Design review of a nanobody against a Bacillota TetR/AcrR family regulator

This site posed a problem of mixed chemistry. On a largely helical face of a TetR/AcrR family transcriptional regulator from Bacillota, leucine, methionine and aromatic side chains lay among acids and amides. A nanobody (VHH) had to cover the greasy patches without leaving the polar groups between them buried and unpaired. All structures and binding outcomes here were computed, and none was measured.

Target sequence: MPRFSAGEREIIRQRLMREGERLFAAFGVKKVTVDEIVRATGIAKGTFYTFYPSKEHLYLDIAGNLQLQMWRDMDAFLKEHRALPPRALCKGCFLWMFDELQRYPMLRQADGETADYLYRKLPPEAIEAHTQDDRRELAKLEEFGIRFACGPEIATKALQTLAVAFLNLQQEEADSRQAVMEIILDGVLKELIVDEDH

Starting nanobody: EVQLVESGGGLVQPGGSLRLSCAASGFTVNDFIMSWVRQAPGKGLEWVSYISMYSGFTNYADSVKGRFTISRDNSKNTLYLQMNSLRAEDTASYYCARFGLFFFGFGVWGQGTLVTVSS

The predicted pose of the binder on its target:
């Protein structure tokens, strides 16, 4: 296998991330082959395995980077709209993030079948570690005046449950989906978030 | 027990350099996106940099690009931030953080290490 400088390896990493995202968004992780990835990236198959043990590891890395970008987009949204009352800000952010998913076709296409496939193909410790979270991310929300009426564990579980439920609505007509999401968010956030100033 | 411990902060003059370390235990840093996040006195959290899982793809906030370098040593399970050409506005508590997938953000944080850039 050819030896690459640190600079050359960085270029290859960027190509793998870009071309992998394109292929996975178009065809899904199950259908895409390492041969297709290396052809699109312009590298030998052996070189691919110096970066990733499998296409599934590449998929997980790309998915994580896209979710971090969505988190940064969420941070920008919260900063731009920080004058809103806490319940309105949280509702707007949640709805905005769901609409932003359209910018991330690889993530939008992911479903339970994709998760089950990855769970079978990846080491269990890598998957299980990603399902355990510290609740310190709530400090970010408190920075914007969003305070929870319940403990952070309950608040996190409630928001996570809503996110999963709303992903299940993706197949509904857009107007009906929006109406359902707003009704549920209004009810839940009234109980979940302290609205001290309004 | 999952834990992140930062070190390497201190007082430095403008234009100087520091190298921050973050020792991880209870998980493998290579399996996660790892980030540096900072908080200047009296300000909100500001994302600084990340390194991707496995391949080690990196990205930076515009404010530090070209001056800061994130890296990891998988054999030591340790994350680094090399900070060069430091400016007064880089004064902050620096945290290493583990990004959780599926909309959880940064779920595991270290205690932070203070960097002060002053004459």
């Amino acid at each position: 296998m050819p030896r690459f400088s640190a600079g050359e390896r960085e270029i290859i990493r960027q190509r793998l991330m870009r071309e992998g995202e394109r292929l996975f968004a178009a065809f899904g992780v199950k259908k895409v082959t390492v041969d297709e990835i290396v052809r699109a990236t312009g590298i030998a198959k052996g070189t691919f395995y110096t970066f990733y043990p499998s296409k599934e590891h590449l998929y997980l890395d790309i998915a994580g980077n896209l979710q971090l970008q969505m988190w940064r987009d969420m941070d920008a949204f919260l900063k731009e709209h920080r004058a809103l009352p806490p319940r309105a800000l949280c509702k707007g952010c949640f709805l905005w993030m769901f609409d932003e998913l359209q910018r991330y076709p690889m993530l939008r296409q992911a479903d339970g079948e994709t998760a089950d496939y990855l769970y079978r193909k990846l080491p269990p410790e890598a998957i299980e570690a990603h399902t355990q979270d510290d609740r310190r991310e709530l400090a970010k929300l408190e920075e914007f005046g969003i305070r929870f009426a319940c403990g952070p564990e309950i608040a996190t579980k409630a928001l996570q449950t809503l996110a999963v439920a709303f992903l299940n609505l993706q197949q509904e007509e857009a107007d009906s989906r929006q109406a359902v999401m707003e009704i549920i968010l209004d009810g839940v956030l009234k109980e979940l978030i302290v609205d001290e100033d309004h | 027990e999952v834990q992140l411990v930062e070190s390497g902060g201190g007082l430095v003059q403008p234009g100087g350099s520091l190298r921050l370390s973050c020792a991880a235990s209870g998980f493998t840093v290579n399996d996660f996106i790892m980030s540096w996040v900072r908080q200047a006195p009296g300000k909100g959290l500001e994302w600084v940099s990340y390194i991707s899982m496995y391949s080690g793809f990196t990205n930076y906030a515009d404010s530090v690009k070209g001056r800061f370098t994130i890296s990891r040593d998988n054999s030591k399970n340790t994350l680094y931030l090399q900070m060069n050409s430091l400016r007064a506005e880089d004064t902050a508590s620096y945290y290493c953080a583990r990004f959780g997938l599926f909309f959880f953000g940064f779920g595991v944080w270290g205690q932070g290490t203070l960097v002060t850039v002053s004459s």

Numbering runs sequentially along each chain and follows no antibody scheme. Every change was made in the binder, and each mutant was compared with the baseline, the best design up to that point.

Mutant 1. F99I replaced a CDR3 phenylalanine that rested against target Q67 and L68. The modelled interface deteriorated sharply, and no reliable pose emerged. Isoleucine is hydrophobic too, but it probably lacked the reach and flat face of the ring.

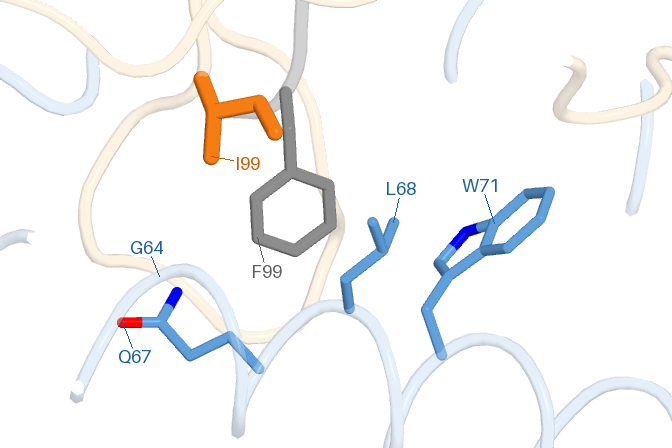
F99I near target Q67, L68 and W71, with the old side chain gray, the new one orange and target residues blue, as in all close-ups. In every panel, a dashed line is a polar contact in that particular model; only those that persist from model to model count as bonds in the text.

Mutant 2. M53I in CDR2 was paired with L101H in CDR3. Binder M53 had lain against target L60 and D61, with a backbone hydrogen bond to D61, while binder L101 touched target L60, Q67 and H130. The modelled interface deteriorated, leaving the placement uncertain. Either the branching at 53 or the added polarity at 101 could have been responsible.

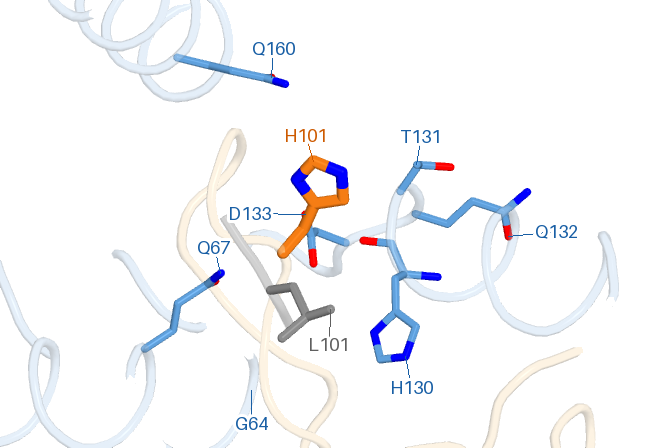
L101H laid onto the earlier pose, near target G64, Q67 and H130.

Mutant 3. F104I changed a CDR3 residue that had no consistent contact with the target. The result was a poorer modelled interface with no dependable pose. The contacts did not explain the loss.

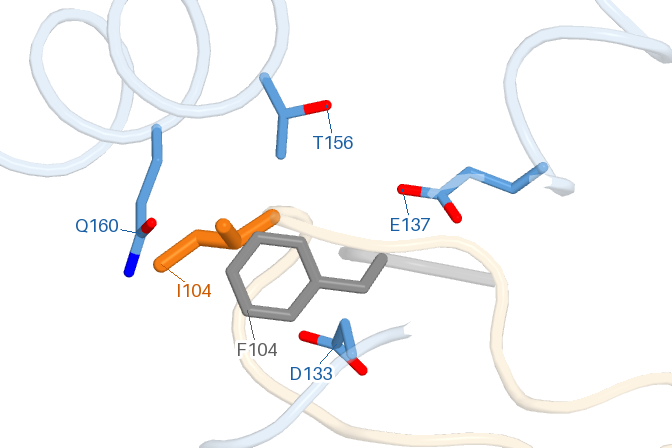
F104I laid onto the earlier pose, near target D133, E137, T156 and Q160.

Mutant 4. V108N put an amide at the end of CDR3, where valine had only grazed target D134. A large deterioration followed, and the model could not place the binder with confidence. The valine may have mattered more for supporting the loop than for touching the target.

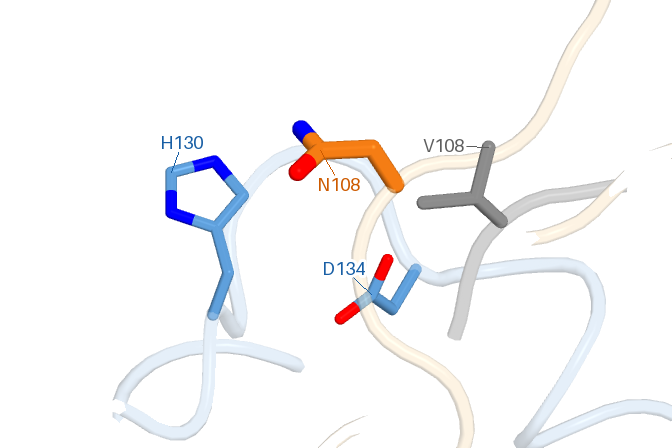
V108N beside target H130 and D134.

Mutant 5. D31L in CDR1 came together with Y54F in CDR2. Binder D31 had no stable target contact, and binder Y54 leaned on target Y52 and H57. The modelled interface improved, and both changes entered the baseline. Binder L31 now lay against target E125 and A126, with a backbone hydrogen bond to H130. Binder F54 kept the tyrosine's partners and added target L60 and D61. The backbones of binder F54 and S55 each bonded to D61, while framework W109 left target R136. Removing an acid near target E125 and shedding a hydroxyl could each have helped, but this mutant could not separate them.

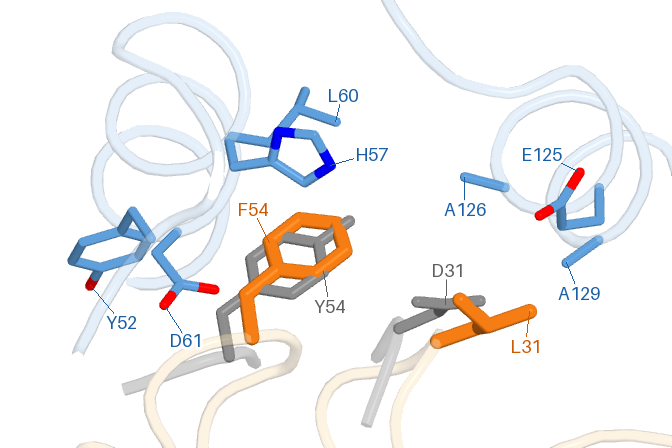
Y54F and D31L with target Y52, H57, L60, D61, E125 and A126.

Mutant 6. F99H altered the ring that now contacted target W71 as well as Q67 and L68. The modelled interface deteriorated badly, with no trustworthy pose. A smaller, polar ring was probably a poor match for the leucine and tryptophan.

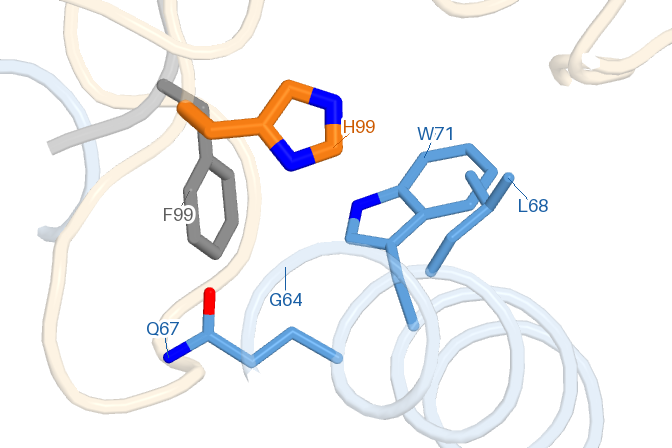
F99H facing target Q67, L68 and W71.

Mutant 7. F99I was tried on the new baseline, again replacing the ring against target Q67, L68 and W71. The modelled interface deteriorated, though a pose was obtained. Isoleucine reached only L68, and binder F106 lost its own contact with that leucine. Binder L31 gave up its bond to target H130, and new contacts from binder L31 to target P123 and binder S52 to target D61 did not compensate. Together, the variants at 99 suggested a need for both size and a nonpolar ring.

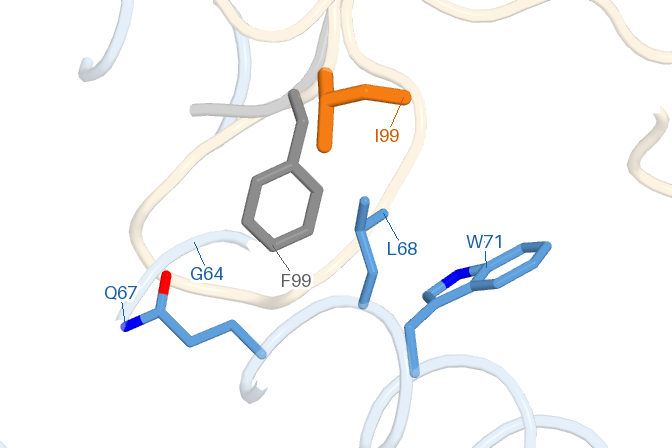
F99I among target G64, Q67, L68 and W71.

Mutant 8. G107P replaced a CDR3 glycine that brushed target D134, R135 and E137. The modelled interface became much worse, and the binder shifted. Proline met target W71, and binder W47, F103 and F104 picked up target L68, L101 and A163, respectively. Meanwhile binder F54 lost its packing against target Y52 and D61, and binder S55 left target F51. The rigid proline probably reshaped CDR3, buying new contacts at the expense of CDR2.

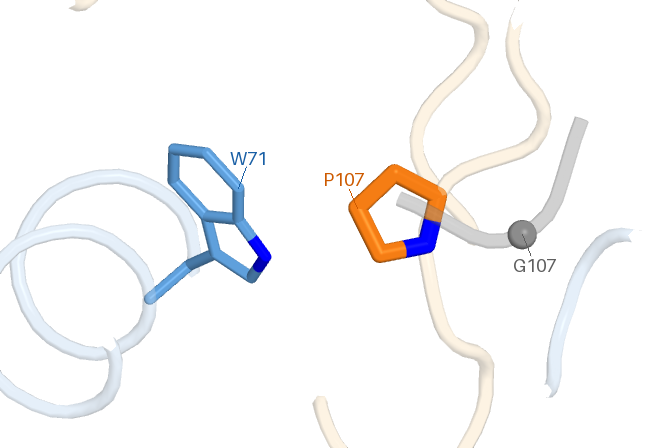
G107P beside target W71, with the old binder laid onto the new pose.

Mutant 9. G107A added only a methyl group to the same glycine, at the edge of target D134, R135 and E137. Here too the modelled interface deteriorated steeply, this time without a reliable pose. Taken with proline, this suggested that the position needed glycine's backbone freedom or had no room for a side chain.

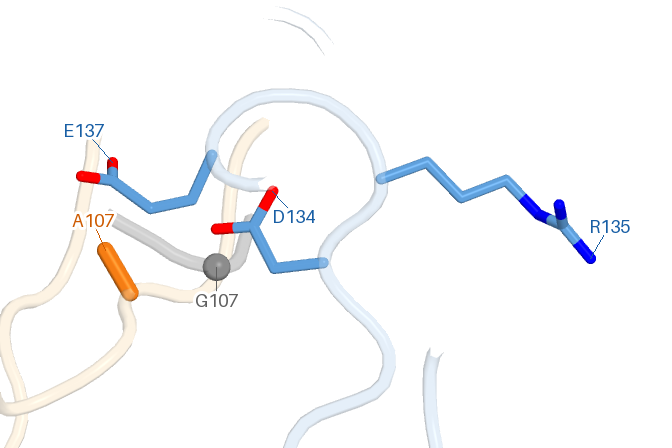
G107A near target D134, R135 and E137.

Mutant 10. R98Y exchanged the arginine at the base of CDR3, in marginal contact with target D134, for an aromatic residue. The modelled interface suffered heavily, and the placement was uncertain. A positive charge near target D133 and D134 may have been useful even without close contact.

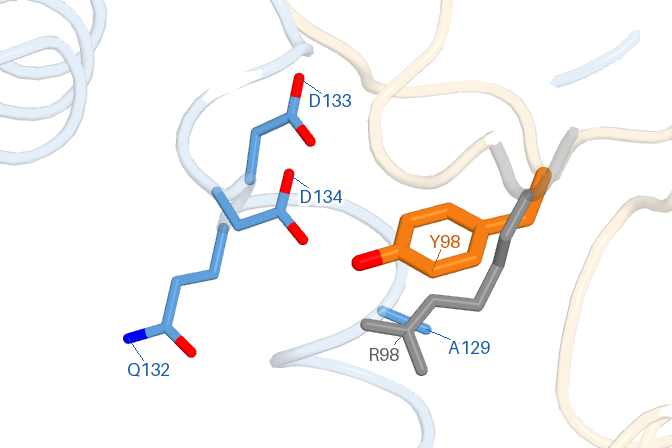
R98Y near target A129, Q132, D133 and D134.

Mutant 11. F54R put a charge in place of the ring lying against target Y52, H57, L60 and D61. The deterioration in the modelled interface was large, and no convincing pose remained. Despite the nearby acid, this spot seemed to suit a nonpolar ring better than a long cation that is costly to strip of water.

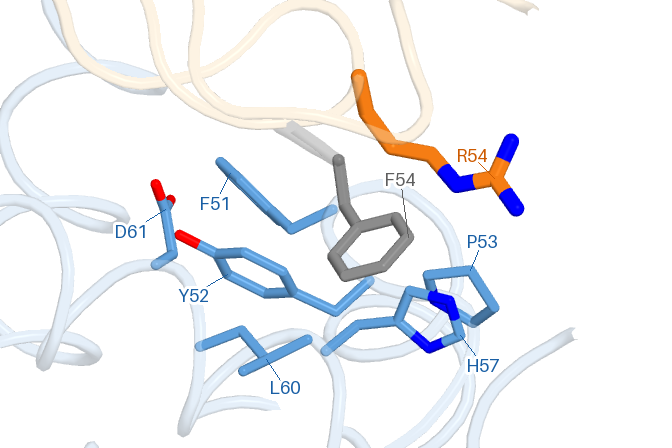
F54R among target Y52, H57, L60 and D61.

Mutant 12. R98W brought a bulkier ring to the position where arginine skimmed target D134. The modelled interface deteriorated severely and yielded no secure pose. Both aromatic replacements removed the charge and added rigid bulk, so either effect could have accounted for the losses.

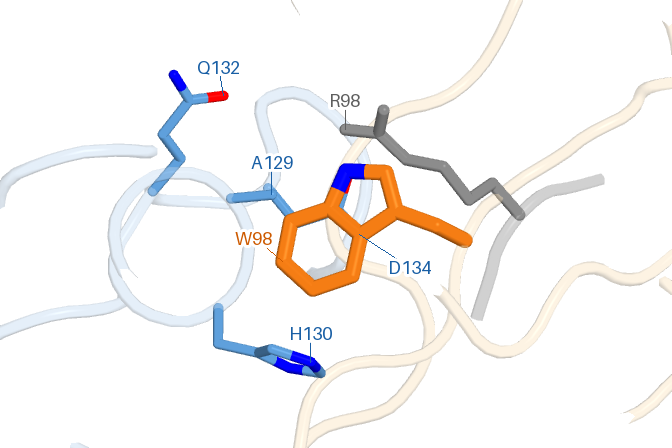
R98W near target A129, H130, Q132 and D134.

Mutant 13. L101R replaced the CDR3 leucine that touched target L60 and H130. The modelled interface was far poorer, with no settled placement. Arginine probably brought too much length and charge to a spot that a compact hydrophobe had filled.

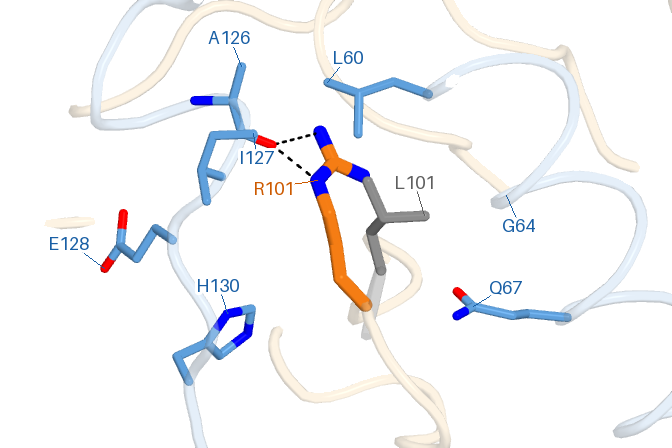
L101R near target L60, Q67 and H130.

Mutant 14. F54Y restored the hydroxyl on the ring against target Y52, H57, L60 and D61, while binder L31 stayed. The modelled interface deteriorated greatly, and the pose became unreliable. The phenylalanine therefore mattered in this background, perhaps because its closer fit left no room for a hydroxyl. Tyrosine had been accommodated in the starting design, so the penalty may have depended on its surroundings.

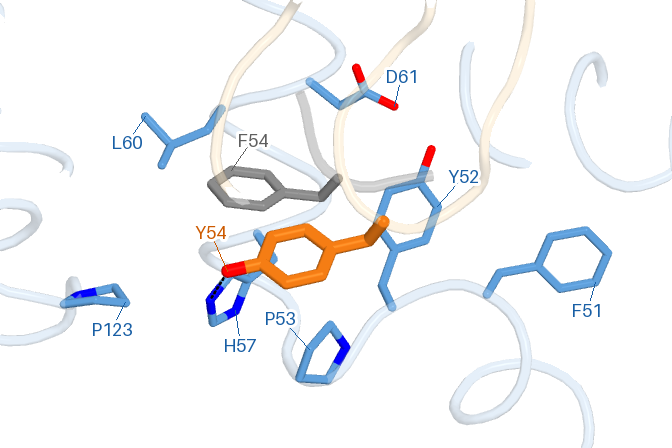
F54Y among target Y52, H57, L60, D61 and P123.

Mutant 15. L31M changed the CDR1 leucine that lay on target E125 and A126 and bonded through its backbone to H130. This conservative swap caused a large deterioration in the modelled interface, with no dependable pose. Leucine's branched shape may have fitted better, but the contacts did not explain a loss of this size.

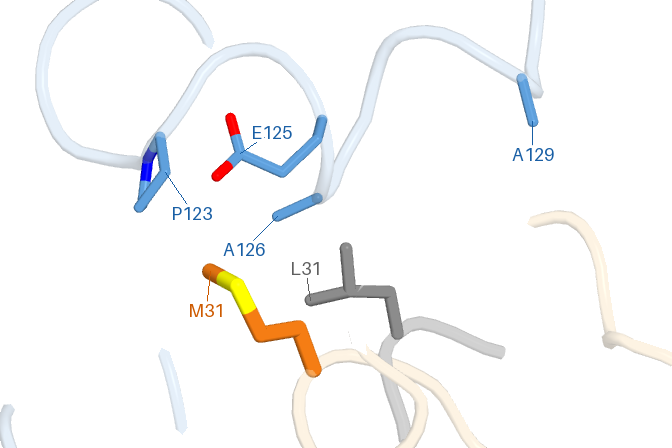
L31M near target P123, E125, A126 and A129.

Mutant 16. G100S added a small polar side chain to a CDR3 position without a lasting target contact. The modelled interface improved, and the serine was carried forward. It formed a hydrogen bond to target D134, while binder W47 gained target L68 and binder S52 settled against target D61. Binder L31 lost its bond to target H130, and binder R98 came close to the like-charged target R136. Giving the carboxylate a partner with little added bulk probably outweighed those costs.

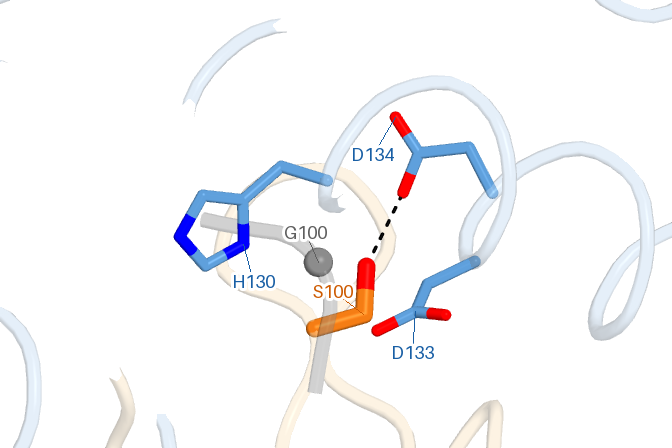
G100S beside target H130, D133 and D134.

Mutant 17. I33N put an amide in CDR1 where isoleucine had rested on target G64. The modelled interface improved, making this the baseline. Asparagine scarcely reached G64, and the gains appeared elsewhere. Binder M53 and F54 both met target L122, and binder Y50 moved its hydrogen bond to the backbone of target N65. M53 gave up target L60 and its backbone bond to D61. The benefit was probably indirect, with the loss of the branched side chain letting CDR2 settle differently.

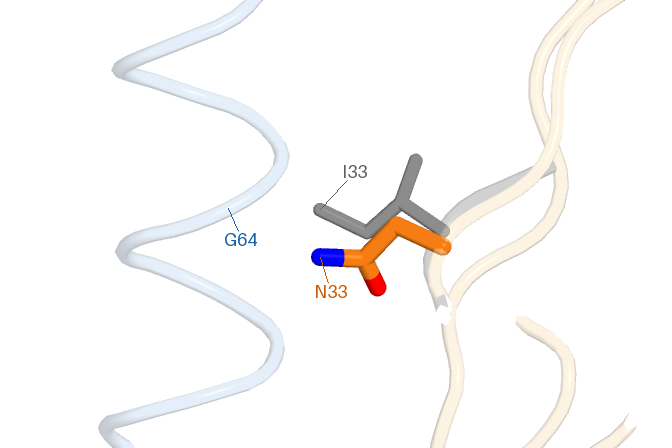
I33N opposite target G64.

Mutant 18. S55L in CDR2 was combined with F104Q in CDR3. Binder S55 had hydrogen-bonded to target R13, Y52 and D61 and touched F51, while binder F104 by now lay against target Q67, M70 and M97. The modelled interface deteriorated sharply, and no credible pose was found. One change removed a well-connected hydroxyl and the other took a ring away from methionines, so neither could be singled out.

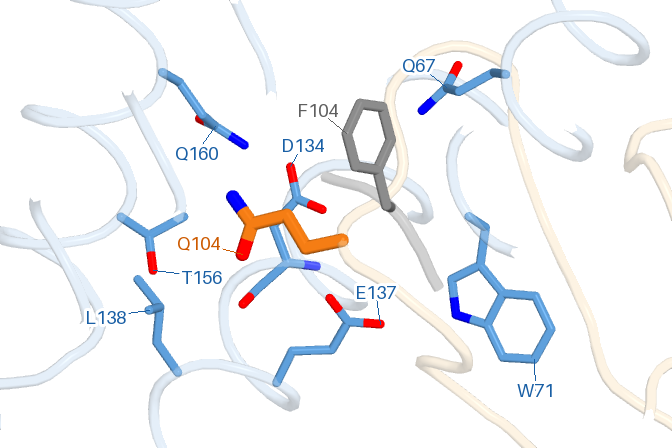
F104Q laid onto the earlier pose, near target Q67, W71, E137 and Q160.

The best design overall was mutant 17, carrying D31L, I33N, Y54F and G100S. Its modelled interface was far better than that of the start and was predicted with confidence.

Final nanobody: EVQLVESGGGLVQPGGSLRLSCAASGFTVNLFNMSWVRQAPGKGLEWVSYISMFSGFTNYADSVKGRFTISRDNSKNTLYLQMNSLRAEDTASYYCARFSLFFFGFGVWGQGTLVTVSS

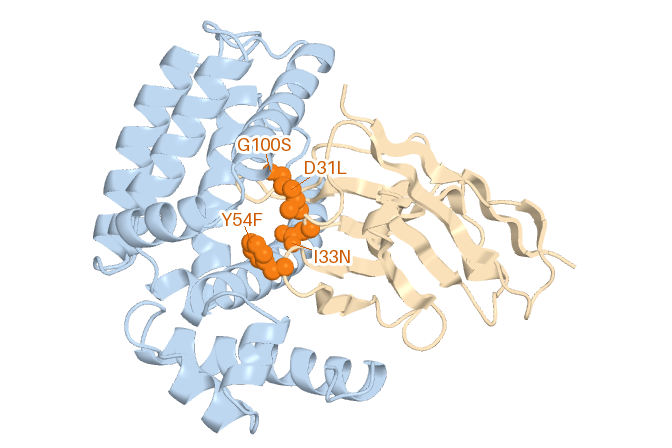
The final complex, with the target pale blue, the binder pale orange and the side chains that differ from the start shown as orange spheres.

For this target, the predictions favored nonpolar rings on the hydrophobic patches and small polar groups at the acids. In CDR2, that meant phenylalanine at 54 against target Y52, H57, L60 and L122. Binder S52 and S55 supplied hydrogen bonds to target D61, and S55 also bonded to target R13 and Y52, although neither serine was tested alone.

In CDR3, the predictions favored phenylalanine at 99 over target Q67, L68 and W71, leucine at 101 near target L122 and H130, and phenylalanine at 104, which finished against target M70 and M97. The acidic stretch was met by binder S100, bonded to target D134, and binder R98, which ended in a salt bridge with target D133. Binder F102, F103 and F106 extended the contact surface but were never varied.

Positions with little direct contact in the final model also counted: the predictions preferred leucine at 31, asparagine at 33, glycine at 107 and valine at 108. They argued against arginine at 54 or 101, restoring the hydroxyl at 54, a smaller or more polar residue at 99, aromatic replacements at 98, and even a methyl group at 107.